# Side-chain swaps in an antibody Fv against dynein light chain roadblock

The starting design is an antibody Fv, modelled against a helix and the adjoining strand and loops of dynein light chain roadblock from jawed vertebrates. All structures and outcomes here are computed, not measured.

Target sequence: MVGEAAAVLPGSAEVEETLKRIQSQKGVQGIIVVNSEGIPIKSTMDNSTTIQYAGLMHSFIMKARSTVRDIDPQNDLTFLRIRSKKNEIMVAPDKDYFLIVIQNPTE

Starting design: VH: QVQLQQWGAGLLKPSETLSLTCAVYGGSLSGYYWSWIRQPPGKGLEWIGEILPGRSINYNPSLKSRVTMSVDTSKNQFSLKVSSVTAADTAVYFCARLEAIFSEDGVWGKGTTVTVSS VL: QSVLTQPPSASGTPGQRVSISCSGSSSFGGRLIVWWYQQLPGTAPKLLIFANNKRPSGVPDRFSGSKSGTSASLAISGLRSEDEADYYCAAVDVRLKAWVFGTGTKVTVL

Structure prediction before any mutation:
Amino acid sequence: MVGEAAAVLPGSAEVEETLKRIQSQKGVQGIIVVNSEGIPIKSTMDNSTTIQYAGLMHSFIMKARSTVRDIDPQNDLTFLRIRSKKNEIMVAPDKDYFLIVIQNPTE
Amino acid sequence: QVQLQQWGAGLLKPSETLSLTCAVYGGSLSGYYWSWIRQPPGKGLEWIGEILPGRSINYNPSLKSRVTMSVDTSKNQFSLKVSSVTAADTAVYFCARLEAIFSEDGVWGKGTTVTVSS
Amino acid sequence: QSVLTQPPSASGTPGQRVSISCSGSSSFGGRLIVWWYQQLPGTAPKLLIFANNKRPSGVPDRFSGSKSGTSASLAISGLRSEDEADYYCAAVDVRLKAWVFGTGTKVTVL
């Protein structure tokens, strides 16, 4: 589901429709797309929330990516999930972009 | 193609309440943050606050105690009130939709000059 | 409280390059994302740059933006007389959920 959205990226009507479809799914709080530098390029959330999540998750994902590669240089991060008391953050890298989905923690 | 028209009283006495209204044409208020920004004569821009209709309001902390923003969805308008004005509130006041990080879809009103007499 | 500090003025002759700095207070941390606005005399501000370095449609490519840490810069290459205006950076204080405008820079074309 999250990985499917990452294949159609930004500036197109198809990307907008895909983000709306994911946003409408039960339990999704928001969606943020960031570039390789951590700059948001699409978001369903307000500016302050978008900046906060983009910066923090970009830093975290870059470390996760390097960790996976340090363990096995032939491997690469495909998906990251962080579950906390109040939400679950899912991140899917796709080429030059990261899709960040914030959702309720029970699913 | 969104356009903003703004109006309100331009001359006030100290302690009065400033009241400004901004009408949105060519688009809906819903789903966007709408801001008020002011600029004292010869000085810089100061953001006053923003409102997301039916959802949230954020105010500049330095003005929060005197500022109220509201929306009239039936008229597609949003408004600003600033209570207990002084000469320091003399400025040009702009309504605006400020841009999201990833977009260039902002729009500004032309400004309303407000003078608070001494 | 978050502050964006700009030099009060900058000047150049036609054809020169002028740079305007925008220094964010430490409260922005490494999350500074900057807009730049041009304000011609007697008018409302106009967007020049968003997302640190992106130009809106219709903005000439002689305007460019960059960012490093809590500092940002707007560059105007090939300076023209119509570039004489006030320039403001802006950013969002994430903790306070508040827009912050820079102190402003008056650009004079000599």
């Amino acid at each position: 589901m999250v990985g499917e959205a990452a294949a159609v990226l930004p500036g197109s009507a198809e990307v907008e429709e895909t983000l709306k479809r994911i946003q409408s799914q039960k339990g999704v709080q928001g969606i943020i797309v960031v570039n390789s530098e951590g700059i948001p390029i699409k978001s369903t959330m307000d500016n302050s929330t978008t900046i906060q999540y983009a910066g923090l998750m970009h830093s975290f994902i870059m470390k996760a990516r390097s960790t996976v590669r340090d363990i096995d240089p032939q491997n690469d991060l495909t998906f990251l999930r962080i579950r906390s008391k109040k939400n679950e953050i899912m991140v899917a890298p796709d080429k030059d972009y990261f899709l960040i989905v914030i959702q309720n923690p029970t699913e | 193609q969104v356009q903003l028209q703004q109006w309100g009283a331009g001359l006030l006495k100290p302690s009065e309440t400033l009241s400004l209204t901004c009408a949105v044409y060519g688009g809906s208020l819903s789903g966007y943050y709408w801001s008020w920004i002011r600029q004292p004569p010869g000085k810089g821009l100061e953001w006053i606050g923003e409102i997301l209709p039916g959802r949230s309001i954020n105010y500049n902390p330095s003005l929060k105690s005197r500022v109220t923003m509201s929306v009239d969805t039936s008229k597609n308008q949003f408004s600003l009130k600033v209570s207990s004005v002084t000469a320091a509130d003399t400025a040009v006041y702009f309504c605006a939709r400020l841009e999201a990080i990833f977009s260039e879809d902002g729009v500004w009103g032309k400004g309303t000059t407000v003078t608070v007499s001494s | 409280q978050s502050v964006l500090t700009q030099p009060p003025s900058a000047s150049g002759t036609p054809g020169q390059r002028v740079s305007i700095s925008c220094s964010g207070s430490s409260s922005f941390g490494g999350r500074l994302i900057v807009w730049w606005y041009q304000q011609l005399p007697g008018t409302a501000p106009k967007l020049l740059i968003f997302a640190n370095n992106k130009r809106p449609s219709g903005v000439p490519d002689r305007f460019s933006g960059s960012k490093s840490g809590t500092s940002a810069s707007l560059a105007i290459s090939g300076l023209r007389s119509e570039d004489e205006a006030d320039y403001y950076c802006a950013a969002v204080d994430v903790r306070l959920k508040a827009w912050v405008f820079g102190t402003g820079t008056k650009v004079t074309v000599l």

Binder residues carry H: for the heavy chain or L: for the light chain, and target residues have no prefix. Numbering is sequential along each chain rather than following an antibody scheme.

In CDR-H3, H:I101 rests against P40, N47, T50 and I51, while H:F102 covers the strand residues I41, K42 and S43. Both H:E99 and H:I101 make backbone hydrogen bonds to N47, and H:Y33 of CDR-H1 lies against D46 and hydrogen-bonds to it. L:I33 of CDR-L1 meets I39, P40 and I51. In CDR-L3, L:V92 and L:V94 sit on the helix at S48 and I51, with L:V94 also reaching Q52.

Each mutant is made from the best design so far, called the baseline, and compared with it.

## 1. H:Y33F/L:N52T

H:Y33F/L:N52T appears detrimental to predicted binding. Phenylalanine lacks the hydroxyl with which H:Y33 presumably hydrogen-bonds to D46, while L:N52 in CDR-L2 only grazes I39. The missing hydroxyl is a plausible cause, but the mutant cannot be placed reliably and the two swaps are not separated. Neither is kept.

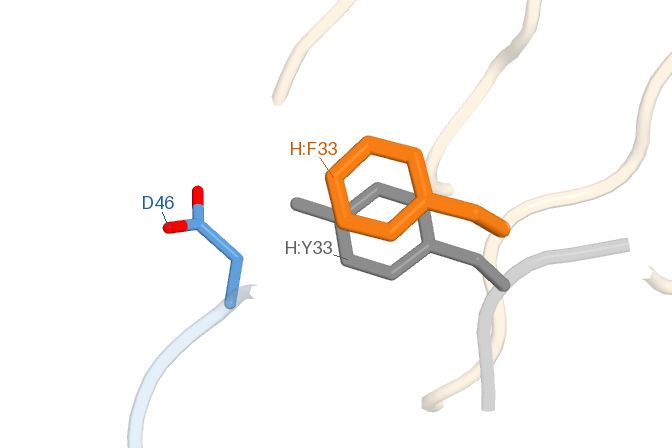
H:Y33F beside D46, with the old side chain in gray, the new one in orange and the target in blue. These views use one predicted model apiece and draw its polar contacts as dashes; the text counts only contacts that most of the models share.

## 2. H:E99D/L:I33T

According to the prediction, the H:E99D/L:I33T mutant binds about as well as the baseline. The shorter H:D99 loses the backbone hydrogen bond to N47, and L:T33 keeps I51 but gives up I39 and P40. The binder shifts, drawing H:I101 off N47, T50 and I51, while N47 gains a contact with H:Y33 and hydrogen bonds with H:E50 and the H:L98 backbone. These gains may offset the losses. The baseline is unchanged.

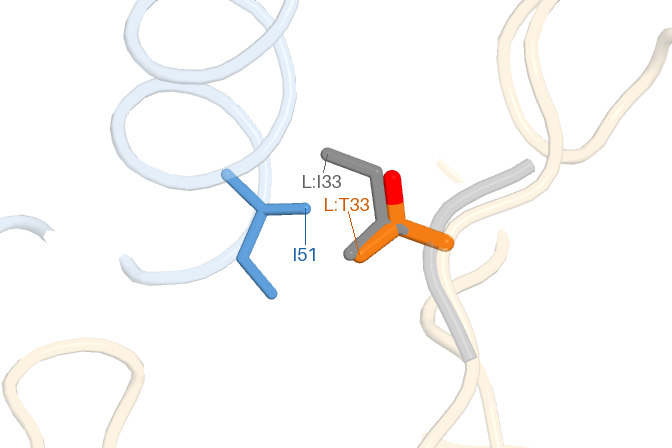
L:I33T beside I51, with the old binder superimposed on the new pose.

## 3. L:R31L/L:N52G

Seemingly, the predicted affinity of L:R31L/L:N52G is about the same as the baseline's. In CDR-L1, a faint contact of L:R31 with I51 gives way to equally faint ones of L:L31 with E37, G38 and I39. L:G52 loses a marginal contact with I39. Neither original side chain seems to contribute much, and the swaps are not adopted.

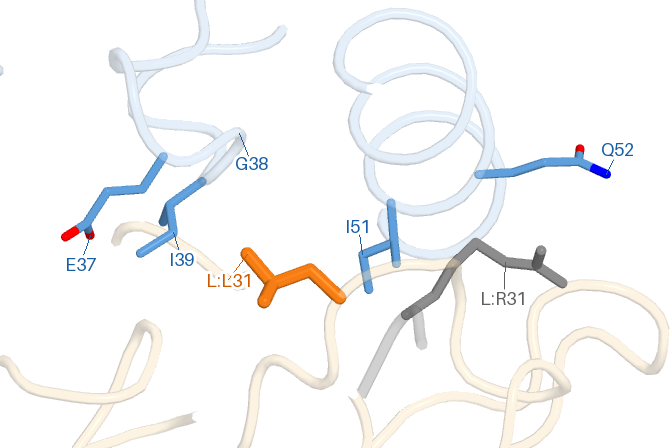
L:R31L with E37, G38, I39, I51 and Q52.

## 4. L:I33K

L:I33K appears strongly detrimental to computed binding and is discarded. The isoleucine occupies a nonpolar patch formed by I39, P40 and I51. No dependable pose emerges for the lysine, but it would probably bury a charge among side chains that cannot compensate for it. The small, neutral threonine of mutant 2 carries no such cost.

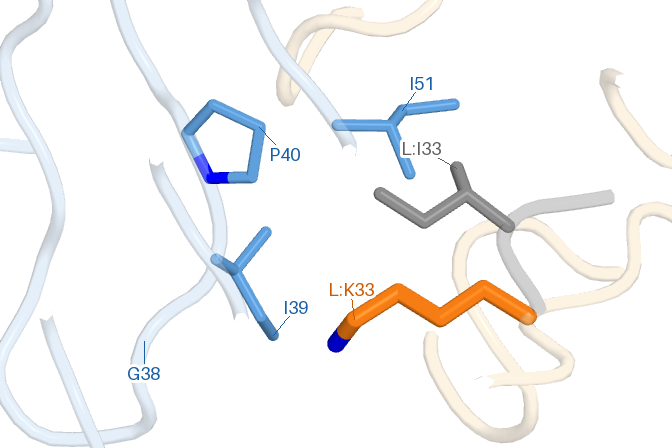
L:I33K with G38, I39, P40 and I51.

## 5. H:A100D/L:V94M

The H:A100D/L:V94M mutant is predicted to bind far worse than the baseline. H:A100 just reaches N47, and L:V94 fits against S48, I51 and Q52. Aspartate may bring an unpaired charge to the interface, and methionine may fit the helix less well than compact valine. With the mutant's placement uncertain, the cause is unresolved, and both swaps are dropped.

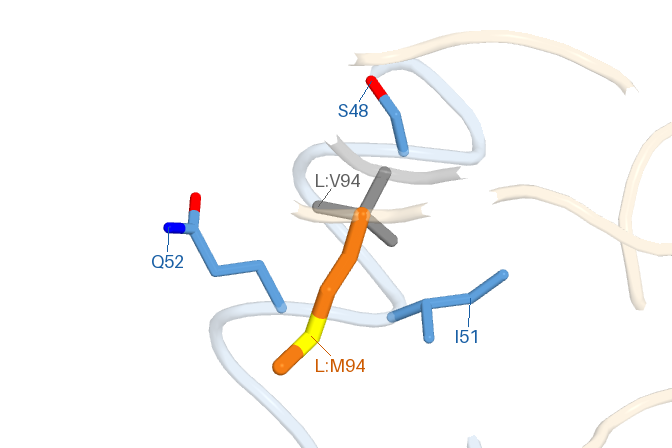
L:V94M with S48, I51 and Q52.

## 6. H:E99H/L:I33L

The modelled affinity of H:E99H/L:I33L seems lower than that of the baseline, which stands. Histidine could disturb the loop where H:E99 makes its backbone bond to N47. Leucine stays hydrophobic but presents a different shape to I39, P40 and I51. Either could matter, and the new contacts cannot be assigned with confidence.

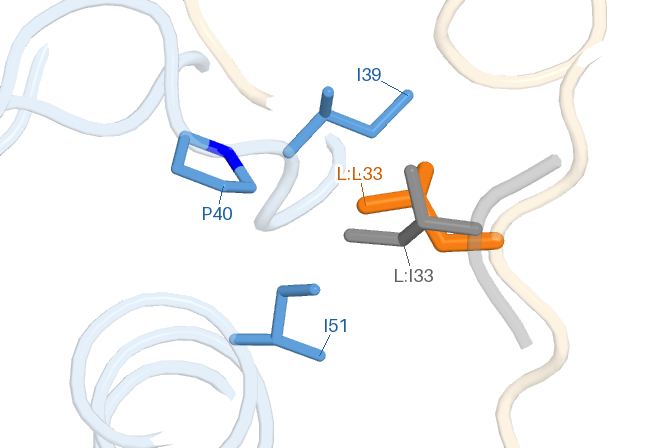
L:I33L with I39, P40 and I51.

## 7. L:N52D

L:N52D appears to weaken predicted binding and is not retained. Asparagine brushes I39, whereas aspartate makes no consistent contact. So small a difference hardly explains the result. One possibility is that a negative charge is unwelcome near hydrophobic I39 and a loop that also carries E37.

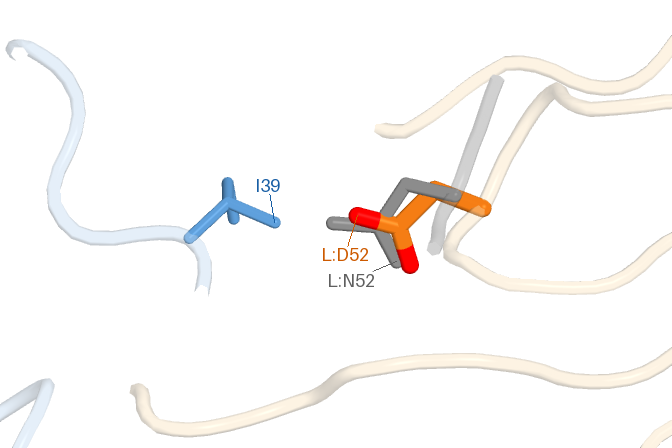
L:N52D beside I39.

## 8. H:Y33W/L:N52D

According to the prediction, H:Y33W/L:N52D binds worse than the baseline. The bulkier tryptophan may not reproduce tyrosine's hydrogen bond to D46, although there is no reliable pose to confirm this. Because L:N52D, near I39, is unfavorable alone, the effect of H:Y33W remains unknown. The pair is set aside.

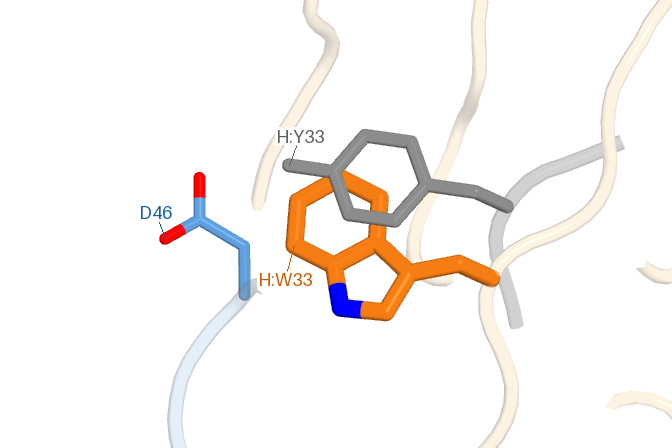
H:Y33W beside D46.

## 9. L:V92L/L:K97Y

Seemingly, L:V92L/L:K97Y has a lower computed affinity than the baseline. L:V92 sits against S48 and I51, and L:K97 skims S48. A longer aliphatic side chain and an aromatic ring might crowd the helix, but the mutant's position is too uncertain to tell. The starting design remains the baseline.

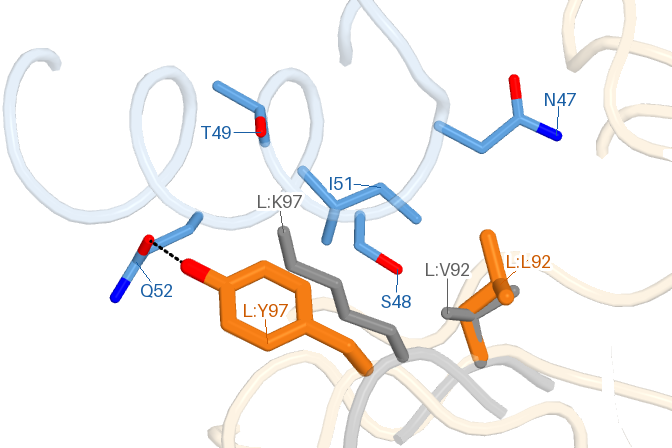
L:V92L/L:K97Y with N47, S48, T49, I51 and Q52.

## 10. H:F102D

H:F102D appears beneficial to predicted binding. Phenylalanine spreads across I41, K42 and S43, whereas aspartate lies against K42 and hydrogen-bonds to the S43 backbone. A small acidic group plausibly suits a lysine and an accessible strand backbone better than a ring does. Although H:I101 loses its packing against N47, this mutant becomes the baseline.

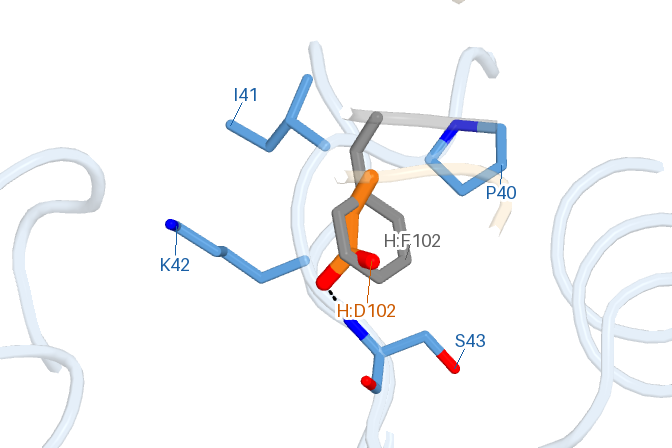
H:F102D with P40, I41, K42 and S43.

## 11. L:R31H/L:A51N

The prediction has L:R31H/L:A51N binding better than the baseline. L:R31, which in this baseline rests on G55, becomes a histidine that only grazes I51 and L56. In CDR-L2, L:A51 scarcely reaches I39, but L:N51 hydrogen-bonds to the P40 backbone. Elsewhere, H:I101 regains its packing against N47, and H:D102 loses its K42 and S43 contacts.

An amide donating to the P40 carbonyl is a likely source of the gain, though neither swap is tested alone. Both are carried forward.

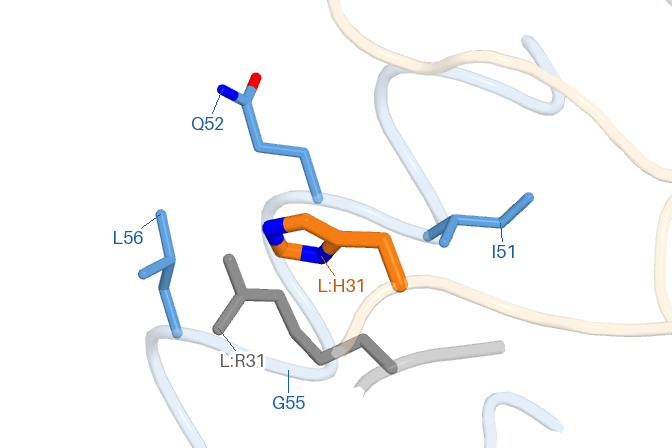
L:R31H with I51, Q52, G55 and L56.

## 12. H:Y33S/L:H31G

The predicted affinity of H:Y33S/L:H31G seems lower than the baseline's. Serine gives up tyrosine's packing and hydrogen bond with D46 and merely brushes N47, while glycine loses histidine's slight contacts. The binder shifts, bringing H:L52 against D46, and the backbone bonds to N47 pass from H:E99 and H:I101 to H:L98 and H:A100. This rearrangement may not make up for the missing tyrosine. Neither swap is kept.

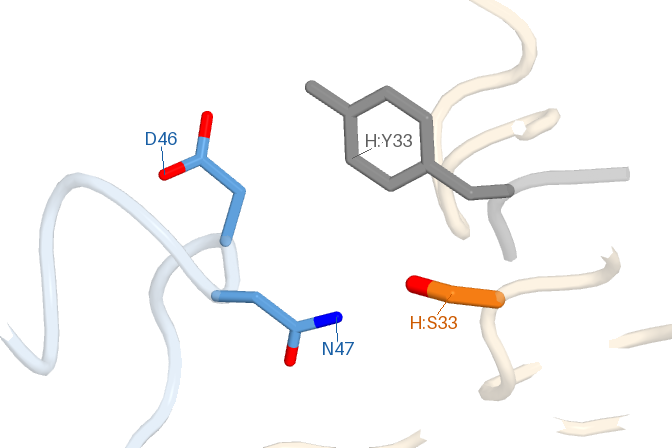
H:Y33S with D46 and N47.

## 13. H:L52I/H:A100F

H:L52I/H:A100F appears highly detrimental to modelled binding and is rejected. Neither H:L52 nor H:I52 in CDR-H2 contacts the target consistently. H:F100 reaches K42, S43 and T50, where alanine only grazes N47, but H:E50 now lies close to the like-charged D46. That repulsion, or the strain of accommodating a ring, may outweigh the added contact.

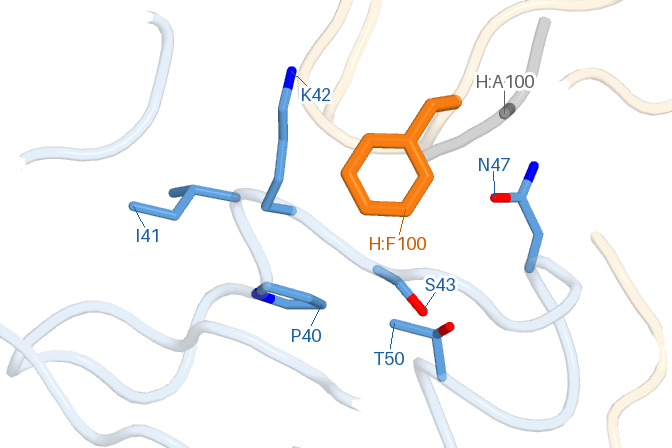
H:A100F with P40, I41, K42, S43, N47 and T50.

## 14. H:D102F

According to the prediction, the reversion H:D102F binds far worse than the baseline. Aspartate here rests only on I41, while the restored phenylalanine covers P40, I41, K42 and S43, so the extent of contact does not explain the loss. As in mutant 10, a small acidic residue near K42 seems preferable, perhaps for electrostatic reasons. H:D102 stays.

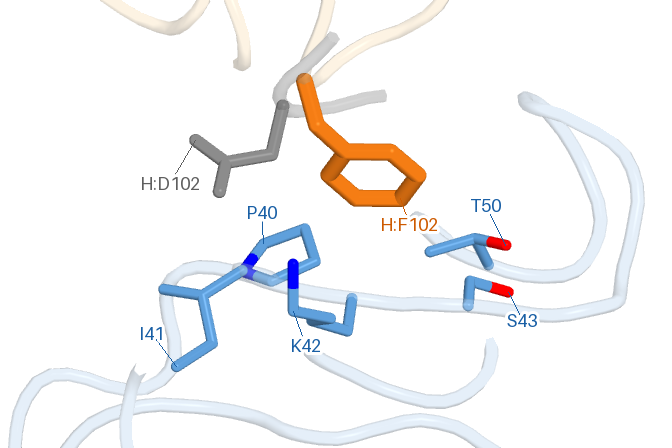
H:D102F with P40, I41, K42, S43 and T50.

## 15. H:I101S/L:V92W

Seemingly, the computed affinity of H:I101S/L:V92W is far below the baseline's. Serine removes most of the side chain that fills the space among P40, N47, T50 and I51. Tryptophan adds considerable bulk where valine meets S48 and I51. A cavity, a clash or both could result, but no trustworthy pose distinguishes them. Both swaps are dropped.

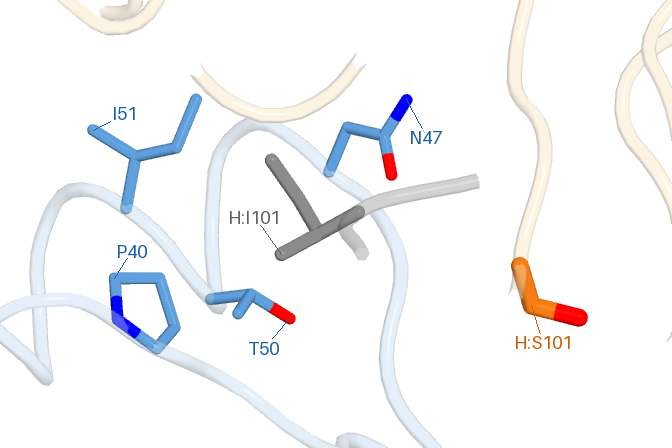
H:I101S with P40, N47, T50 and I51, the mutant superimposed on the earlier design's pose.

## 16. L:N52L/L:V92I

L:N52L/L:V92I appears to improve predicted binding. L:L52 settles against I39, which asparagine only skims, and L:I92 keeps S48 and I51 while adding N47. In CDR-H3, H:I101 trades packing against N47 for I41, and H:D102 leaves I41 to recover K42 and the S43 backbone bond.

Both swaps plausibly add nonpolar surface where there is room for it, though their separate shares are unknown. The pair enters the baseline.

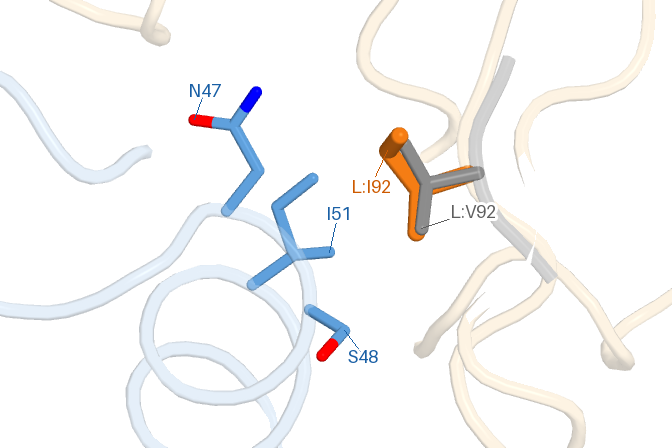
L:V92I with N47, S48 and I51.

## 17. L:W99F

The L:W99F mutant is predicted to bind far worse than the baseline. This CDR-L3 tryptophan makes only a glancing contact with N47, and phenylalanine makes no steady one. H:D102 slips from K42 and S43 to I41, H:I101 loses I41, and L:V94 gains S48. The direct contact seems too slight to explain the drop, so the indole may instead support the neighboring loops. L:W99 is retained.

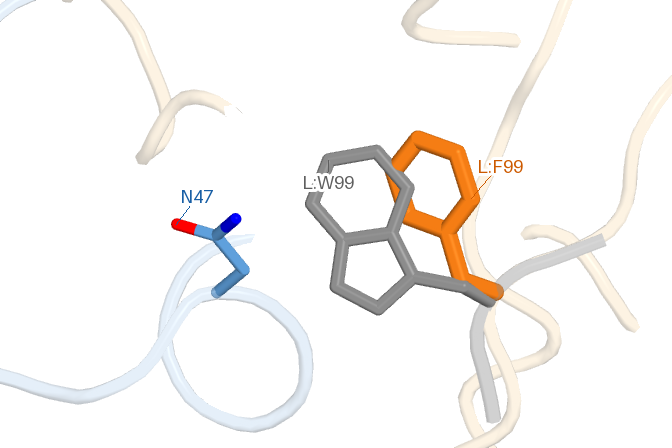
L:W99F beside N47.

## 18. H:I101F/L:G29L

The modelled affinity of H:I101F/L:G29L seems lower than the baseline's. H:F101 keeps the N47 backbone bond but leaves I51 and extends to K42 and S43, which H:D102 loses. In CDR-L1, L:L29 lacks glycine's faint contact with I51, and L:H31 exchanges a hydrogen bond to the E37 backbone for contact with G55. L:V94 gains S48. The ring may displace the aspartate, or replacing glycine may distort its loop. Neither swap is adopted.

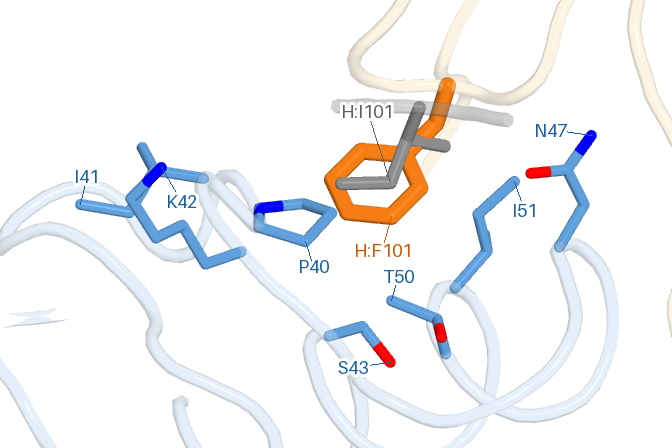
H:I101F with P40, I41, K42, S43, N47, T50 and I51.

## The final design and the target's preferences

The best design is mutant 16, which carries H:F102D/L:R31H/L:A51N/L:N52L/L:V92I. It is predicted to bind far better than the starting design, and its interface is modelled with confidence.

Final design: VH: QVQLQQWGAGLLKPSETLSLTCAVYGGSLSGYYWSWIRQPPGKGLEWIGEILPGRSINYNPSLKSRVTMSVDTSKNQFSLKVSSVTAADTAVYFCARLEAIDSEDGVWGKGTTVTVSS VL: QSVLTQPPSASGTPGQRVSISCSGSSSFGGHLIVWWYQQLPGTAPKLLIFNLNKRPSGVPDRFSGSKSGTSASLAISGLRSEDEADYYCAAIDVRLKAWVFGTGTKVTVL

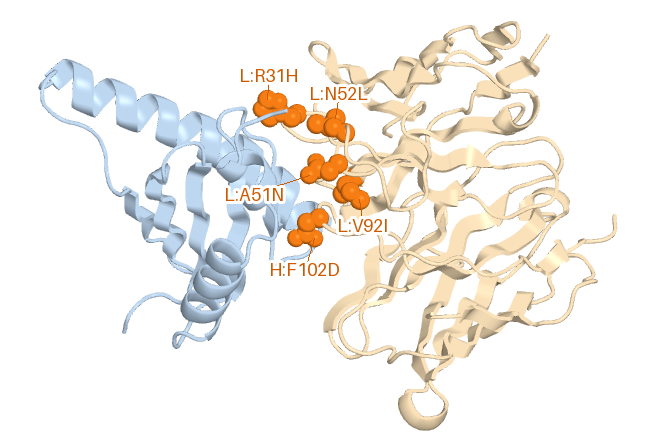
The final complex, with the target in pale blue, the binder in pale orange and side chains that differ from the start as orange spheres.

The predictions favor medium-sized aliphatic side chains over I39, P40 and I51. H:I101 and L:I33 form the center, with L:L52 on I39 and L:I92 and L:V94 along the helix. L:W35 adds packing against N47 and I51, and L:K97 against S48.

Around this core, they favor polar groups with specific partners. H:Y33 bonds to D46, and the backbones of H:E99 and H:I101 to N47. H:D102, L:N51 and L:H31 bond to the target backbone at S43, P40 and E37, respectively. The preference for aspartate over phenylalanine near K42 is the best supported, since it is tested alone in both directions.

The predictions argue against lysine in place of L:I33, aspartate at L:52, and shrinking L:W99 despite its slight contact. Less conclusively, paired swaps warn against replacing H:Y33 or putting aromatic rings at H:100, H:101 or L:92. At this site, covering more of the target does not by itself improve predicted binding, and side chains matched to the local size and polarity tend to fare better.